Biochemist: The site on this Xre family transcriptional regulator from Alphaproteobacteria mixes greasy helical side chains with polar and charged ones. How does a 64-residue minibinder cover the first kind without stranding the others away from water?

The target is: MDIRRIFGANLRHYRLAAGLSQEAVAERMGVDRAHVSSMERGSQNVTLITLWHLADALKIQPADLLDTTPKPPVETSRPARRRLSAPVRRRRNT

The starting binder is: SSEAWYEYALQIAFEIAYLINKIKDEEIRKKYKNKLNEIFLIKDDEEFLKKLKELREEIKKLLQ

Folding the sequences together gives this model.
């Protein structure tokens, strides 16, 4: 179980559900946007203090960021504004 | 070192979250999720880790 990857996926999920950009979360945390991006990608360990501050910034509880259940994608609008472009398919998350 | 200790504690916390998800009764899952969140409020590092280990064993016993 890769806890950094699970944590990063949860962080991205709840950030998008809250309608927040990485920059908005970074501002609430007092860190660079790059730190938020790195955490979402599973590139760094998260301290307990950071976990608590992220939960507060997202208005969730710390245990929500630890949940190992796969989350459904946050609702997105139609793929392309027209055909487009990039199709994809079913799940192009990142 | 303190970094390794915190990584170990977080690994236990992730294991607890995994075990909680195996509990079938929704109200019991909520009870244990609340207990986990309360442990994150503990300021003393040794007590924090002790409570995590105790909670993990309690849930394992429940799931037997």
């Amino acid at each position: 179980m890769d806890i950094r990857r699970i944590f990063g996926a949860n962080l991205r999920h709840y950030r998008l559900a809250a309608g927040l950009s990485q920059e908005a979360v970074a501002e609430r945390m007092g860190v660079d946007r790059a730190h938020v991006s790195s955490m979402e990608r599973g590139s760094q360990n998260v301290t307990l203090i950071t976990l608590w501050h992220l939960a507060d910034a997202l208005k969730i509880q710390p245990a929500d960021l630890l949940d190992t259940t796969p989350k459904p994608p946050v609702e997105t609008s139609r793929p392309a504004r027209r055909r487009l472009s990039a199709p994809v398919r079913r799940r192009r998350n990142t | 070192s303190s970094e390794a200790w915190y990584e170990y504690a977080l690994q236990i916390a992730f294991e607890i979250a995994y075990l909680i998800n195996k509990i079938k009764d929704e109200e019991i899952r909520k009870k244990y999720k609340n207990k986990l969140n309360e442990i994150f409020l503990i300021k003393d590092d040794e007590e924090f880790l002790k409570k995590l280990k105790e909670l993990r064993e309690e849930i394992k016993k429940l799931l037997q």

Structural biologist: We can compare each swap with the baseline, the best design so far. All structures and binding outcomes here are computed rather than measured.

Biochemist: Binder E7, in helix 1, hydrogen-bonds to target N45. After E7Q, does the binder attach better?

Structural biologist: No, it is predicted to attach about as before. Glutamine rests against N45 without that bond, and binder N21 loses its hydrogen bond to target T69. Neither bond seems decisive, and the baseline stays.

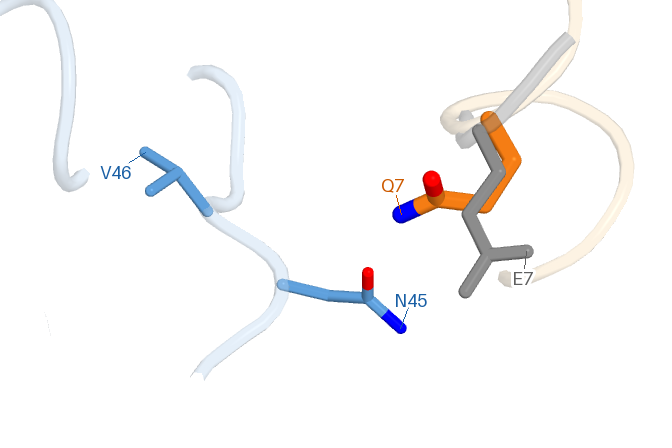
E7Q beside target N45 and V46, with the old side chain gray, the new one orange and target residues blue. These views use one predicted model apiece and draw its polar contacts as dashes; some don't hold up in repeat predictions, and the text doesn't count them.

Biochemist: Binder L10, also in helix 1, touches target L48. If I order L10F, should I expect better or worse binding?

Structural biologist: Neither, the prediction is about the same. The ring reaches target F7, V46, T47, L48, L51 and L66, but wider contact brings no clear benefit here, so L10 stays.

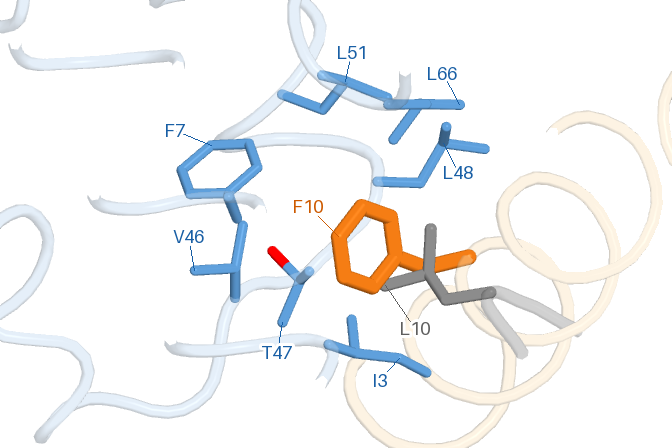
L10F with target I3, F7, V46, T47, L48, L51 and L66.

Biochemist: A turn along, binder F14 nestles against target I3, I6, F7 and L66. Does F14V make the binder less sticky?

Structural biologist: Yes, it is predicted to be less sticky, with no reliable bound arrangement. Valine is hydrophobic but probably too short to span that patch.

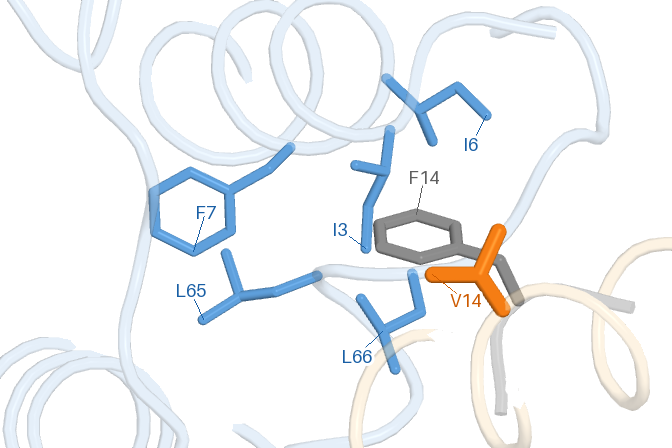
F14V among target I3, I6, F7, L65 and L66.

Biochemist: This step pairs E7T with N37Y. Binder E7 bonds to target N45, while N37, in helix 2, hydrogen-bonds to target Q61 and the backbone of A63. Gain, loss or wash?

Structural biologist: A predicted loss, and the binder's placement becomes uncertain. Bulky tyrosine may be unable to reproduce the small amide's bonds, but neither swap is tested alone, so I can't assign blame.

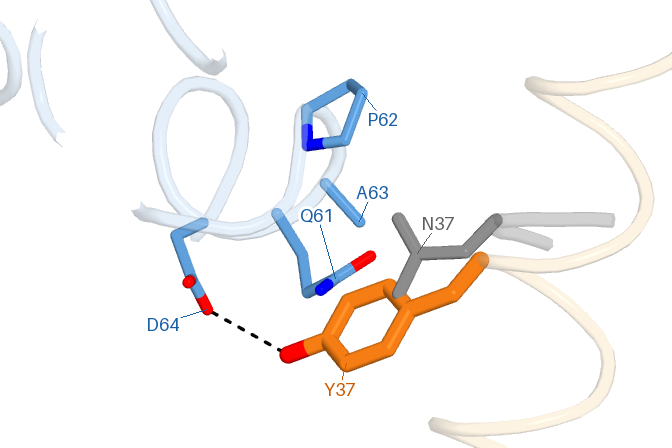
N37Y near target Q61, P62, A63 and D64.

Biochemist: Evaluate F14S, replacing the ring that covers target I3, I6, F7 and L66: better binder, worse or equivalent?

Structural biologist: A worse binder in the prediction, with no dependable docking. Serine is small and polar. Since greasy valine also falls short, the position probably needs bulk.

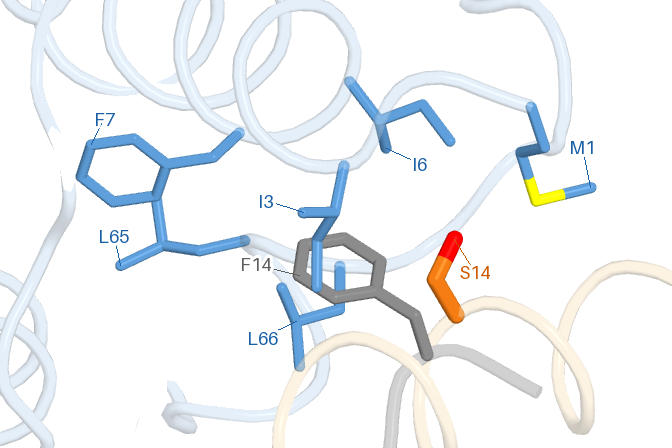
F14S with target M1, I3, I6, F7, L65 and L66.

Biochemist: E7D shortens the binder side chain that bonds to target N45. What happens to the bound state?

Structural biologist: Its computed stability is essentially unaltered. Aspartate makes no lasting target contact, again suggesting that the N45 bond is dispensable. The starting design remains the baseline.

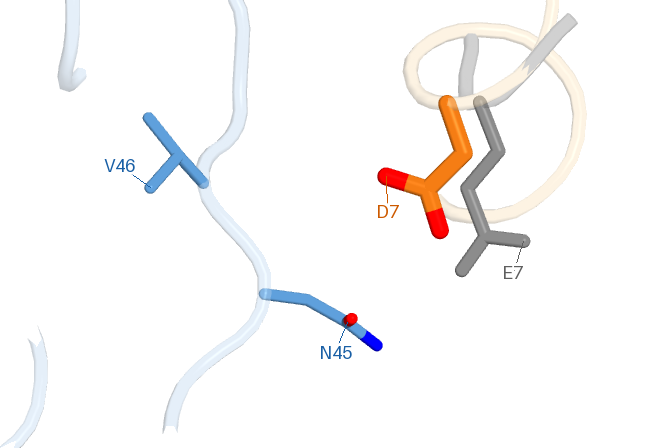
E7D beside target N45 and V46.

Biochemist: Now L10F comes with F40L. Binder L10 touches target L48, and F40, in helix 2, lies against target L48, L51, P62 and L66. Does the binder attach better?

Structural biologist: Yes, it is predicted to attach far better, and both swaps enter the baseline. F10 meets target T47, L48 and L51, while L40 meets target L51, P62, A63 and L66. Binder Q11 also picks up target I3. L10F alone changes little, so F40L appears to matter, perhaps by fitting more comfortably or by making room for the new ring.

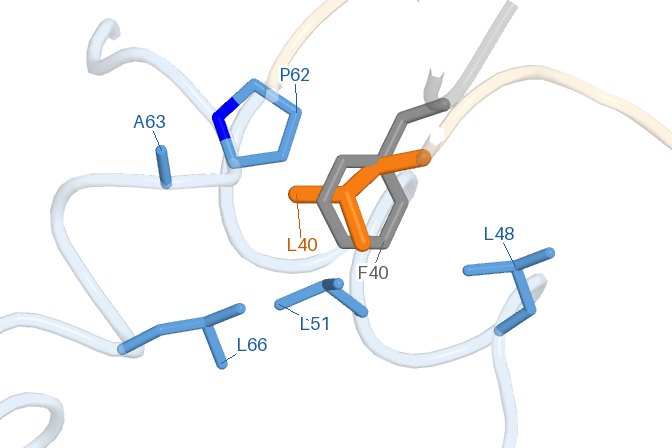
F40L among target L48, L51, P62, A63 and L66.

Biochemist: S1, in the loop at the binder's N-terminus, has no persistent target contact. Would ordering S1Q get me better or worse binding?

Structural biologist: Better; predicted binding improves, and Q1 joins the baseline. Glutamine has no persistent contact either, so the contacts don't explain this gain.

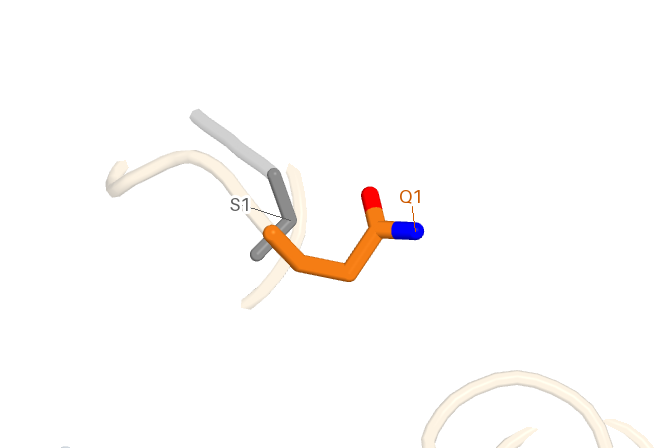
S1Q, with no target residue near enough to draw.

Biochemist: Binder L40 touches target L51, P62, A63 and L66, and its backbone hydrogen-bonds to target W52. Is the binder less sticky with L40I?

Structural biologist: Yes, far less sticky as modelled, although isoleucine keeps those partners. Binder F14 gains target T68 and binder L41 gains W52, but binder A17 loses L66 and binder N21 loses its bond to T68. Branching nearer the backbone may shift how the helices sit.

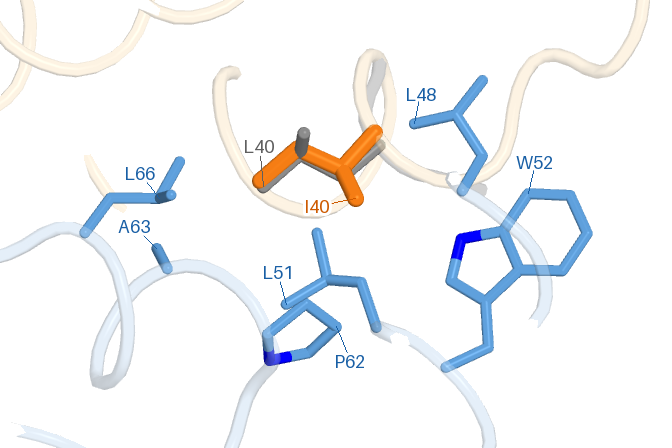
L40I with target L48, L51, W52, P62, A63 and L66.

Biochemist: L40F restores the original ring where leucine meets target L51, P62, A63 and L66. Quick check: gain, loss or wash?

Structural biologist: A large predicted loss. The ring trades target A63 for L48 and keeps the backbone bond, while binder L41 gains target W52. This isolates position 40: leucine is strongly favored in this background, plausibly because phenylalanine crowds the surface that binder F10 also uses.

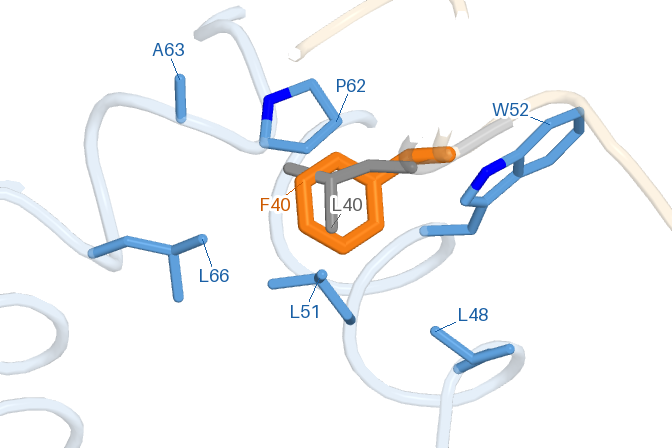
L40F against target L48, L51, W52, P62, A63 and L66.

Biochemist: Binder Y18, in helix 1, leans on target T68. Is Y18K a better binder, worse or equivalent?

Structural biologist: Worse, by prediction. Lysine touches target M1 instead, and binder Q11 loses target I3. A broad ring may cover this loop surface better than a flexible, charged chain.

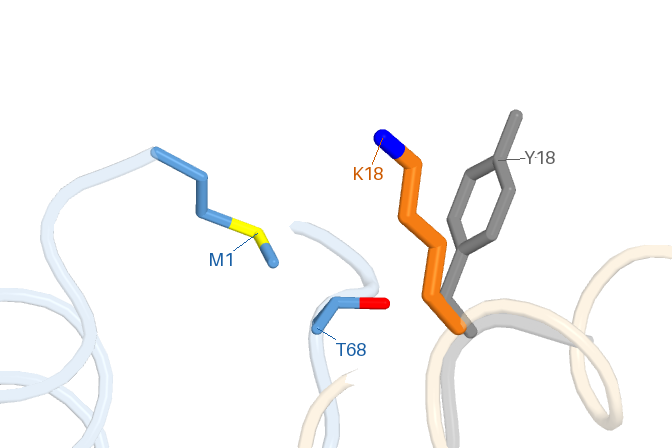
Y18K near target M1 and T68.

Biochemist: Binder F10 now contacts target V46, T47, L48 and L51, and L40 contacts target L51, P62, A63 and L66. How do F10L and L40A together affect the bound state?

Structural biologist: It is predicted to be greatly destabilised, with no trustworthy placement. Shrinking both side chains probably leaves the hydrophobic center underfilled, though their shares can't be separated.

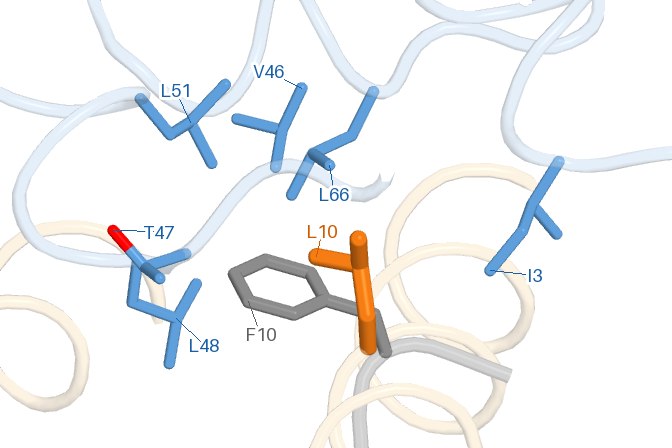
F10L with target I3, V46, T47, L48, L51 and L66.

Biochemist: L40Y puts a phenol where the binder's leucine meets target L51, P62, A63 and L66. Does it attach better?

Structural biologist: No, it is expected to attach far less well, and no convincing complex emerges. Tyrosine likely shares phenylalanine's crowding and adds a hydroxyl that is costly to bury. L40 stays.

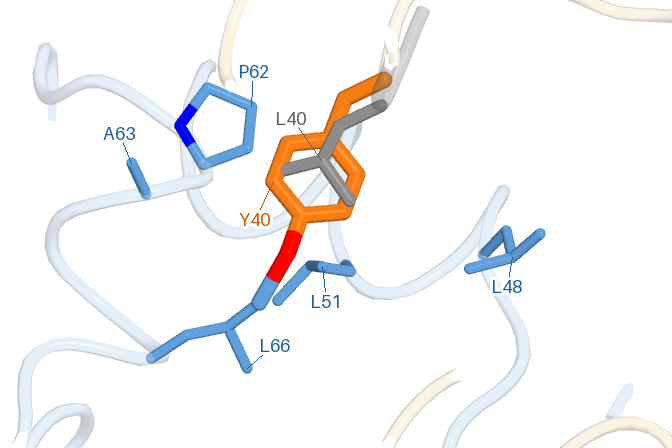
L40Y among target L48, L51, P62, A63 and L66.

Biochemist: In this baseline, binder E7 forms a salt bridge with target R4. Suppose I order E7F: better or worse binding?

Structural biologist: Neither, predicted binding is about the same, so E7 stays. The ring gives up the salt bridge and rests on target I3. As with glutamine and aspartate, the position looks tolerant.

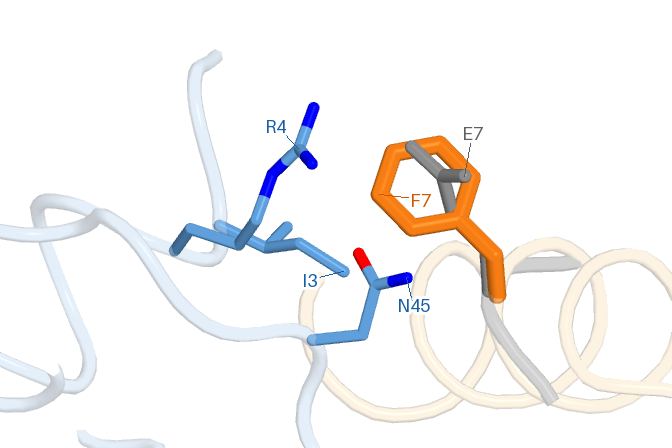
E7F beside target I3, R4 and N45.

Biochemist: Take Q11F with F14V, both in helix 1. Binder Q11 touches target I3, and F14 covers target I3, I6, F7 and L66. Less sticky?

Structural biologist: Yes, far less in the prediction, with no clear bound position. F14V is already unfavorable alone in the starting design, and a ring one turn away apparently cannot compensate.

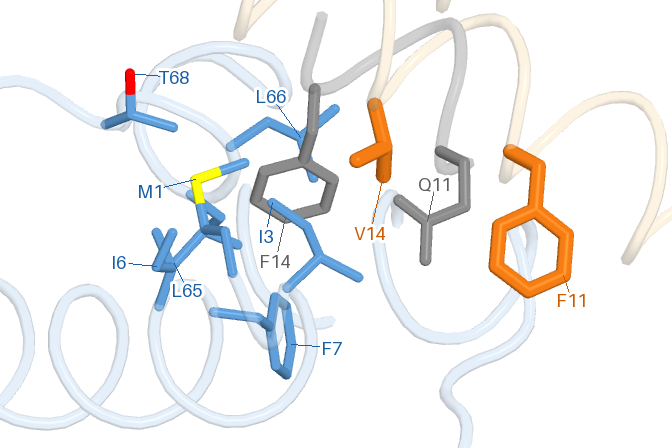
F14V and Q11F with target M1, I3, I6, F7, L65, L66 and T68.

Biochemist: Binder F48, in helix 3, touches the target's L48. Is F48L a gain, loss or wash?

Structural biologist: A predicted gain, which becomes the baseline. The leucine keeps target L48 and adds W52. Binder Y6 gains target T47 and I49, plus a backbone-to-backbone hydrogen bond with target L48. Meanwhile binder Q11 loses target I3, binder L40 loses L51, and binder N21 loses its bond to D67. The smaller side chain may let the start of helix 1 settle closer.

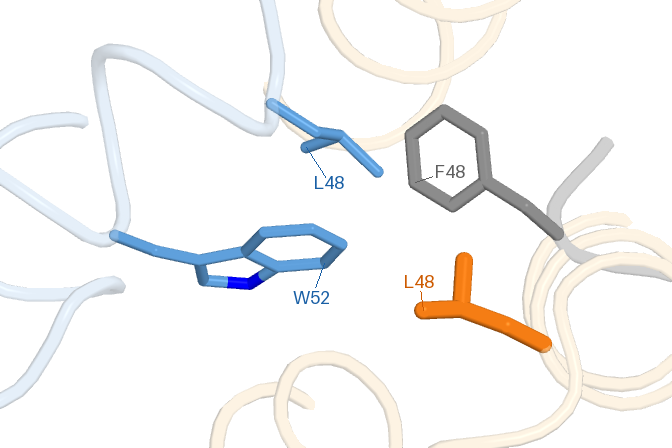
Binder swap F48L beside target L48 and W52.

Biochemist: Binder A13, in helix 1, only grazes target L66. Evaluate A13M: better, worse or equivalent?

Structural biologist: A far worse binder, as computed. Methionine reaches target L48, binder N21 bonds to target D67 and T69, and binder L41 touches W52. But binder Y6 loses its backbone bond to target L48 and its contacts with I49 and W52. The longer chain may wedge that end of the helix away, and A13 stays.

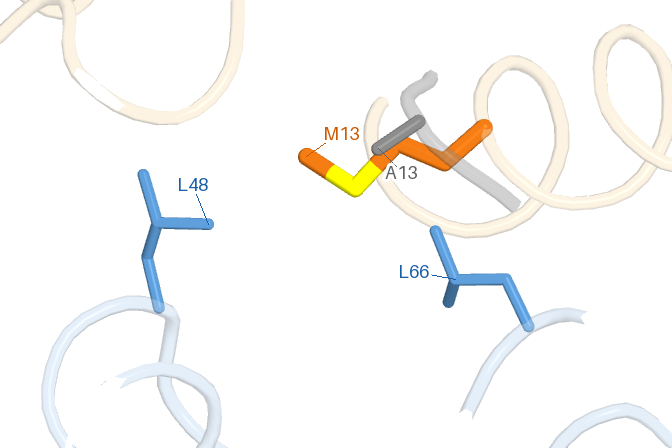
A13M near target L48 and L66.

Biochemist: Which design is best overall?

Structural biologist: The one carrying S1Q, L10F, F40L and F48L. It is predicted to bind far better than the start, with a confidently modelled interface.

Its sequence is: QSEAWYEYAFQIAFEIAYLINKIKDEEIRKKYKNKLNEILLIKDDEELLKKLKELREEIKKLLQ

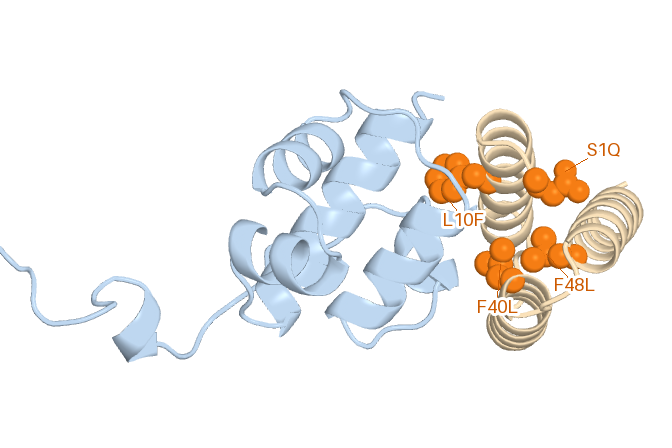
The whole final complex, target pale blue and binder pale orange, with side chains that differ from the start as orange spheres.

Biochemist: So what does this target want from a binder?

Structural biologist: The predictions favor hydrophobic side chains of the appropriate shape. Keep a large ring at binder 14 over target I3, I6, F7 and L66. Leucine is favored at 40, against target P62, and at 48, against target L48 and W52. Binder F10 spreads from target I3 to L51, although its benefit alone is unproven.

Around that center, the best model has binder Y6 against target T47, I49 and W52, and Y18 against target M1 and T68. Binder N37 hydrogen-bonds to target Q61 and A63, and binder K33 pairs with target D64. Of these four, only Y18 is tested singly. Position 7 tolerates varied chemistry, and Q1 helps for no evident reason.

The predictions argue against shrinking binder F14, placing isoleucine, phenylalanine or tyrosine at 40, using lysine at 18, or enlarging A13 to methionine. How a side chain fits seems to matter more than how many target residues it touches.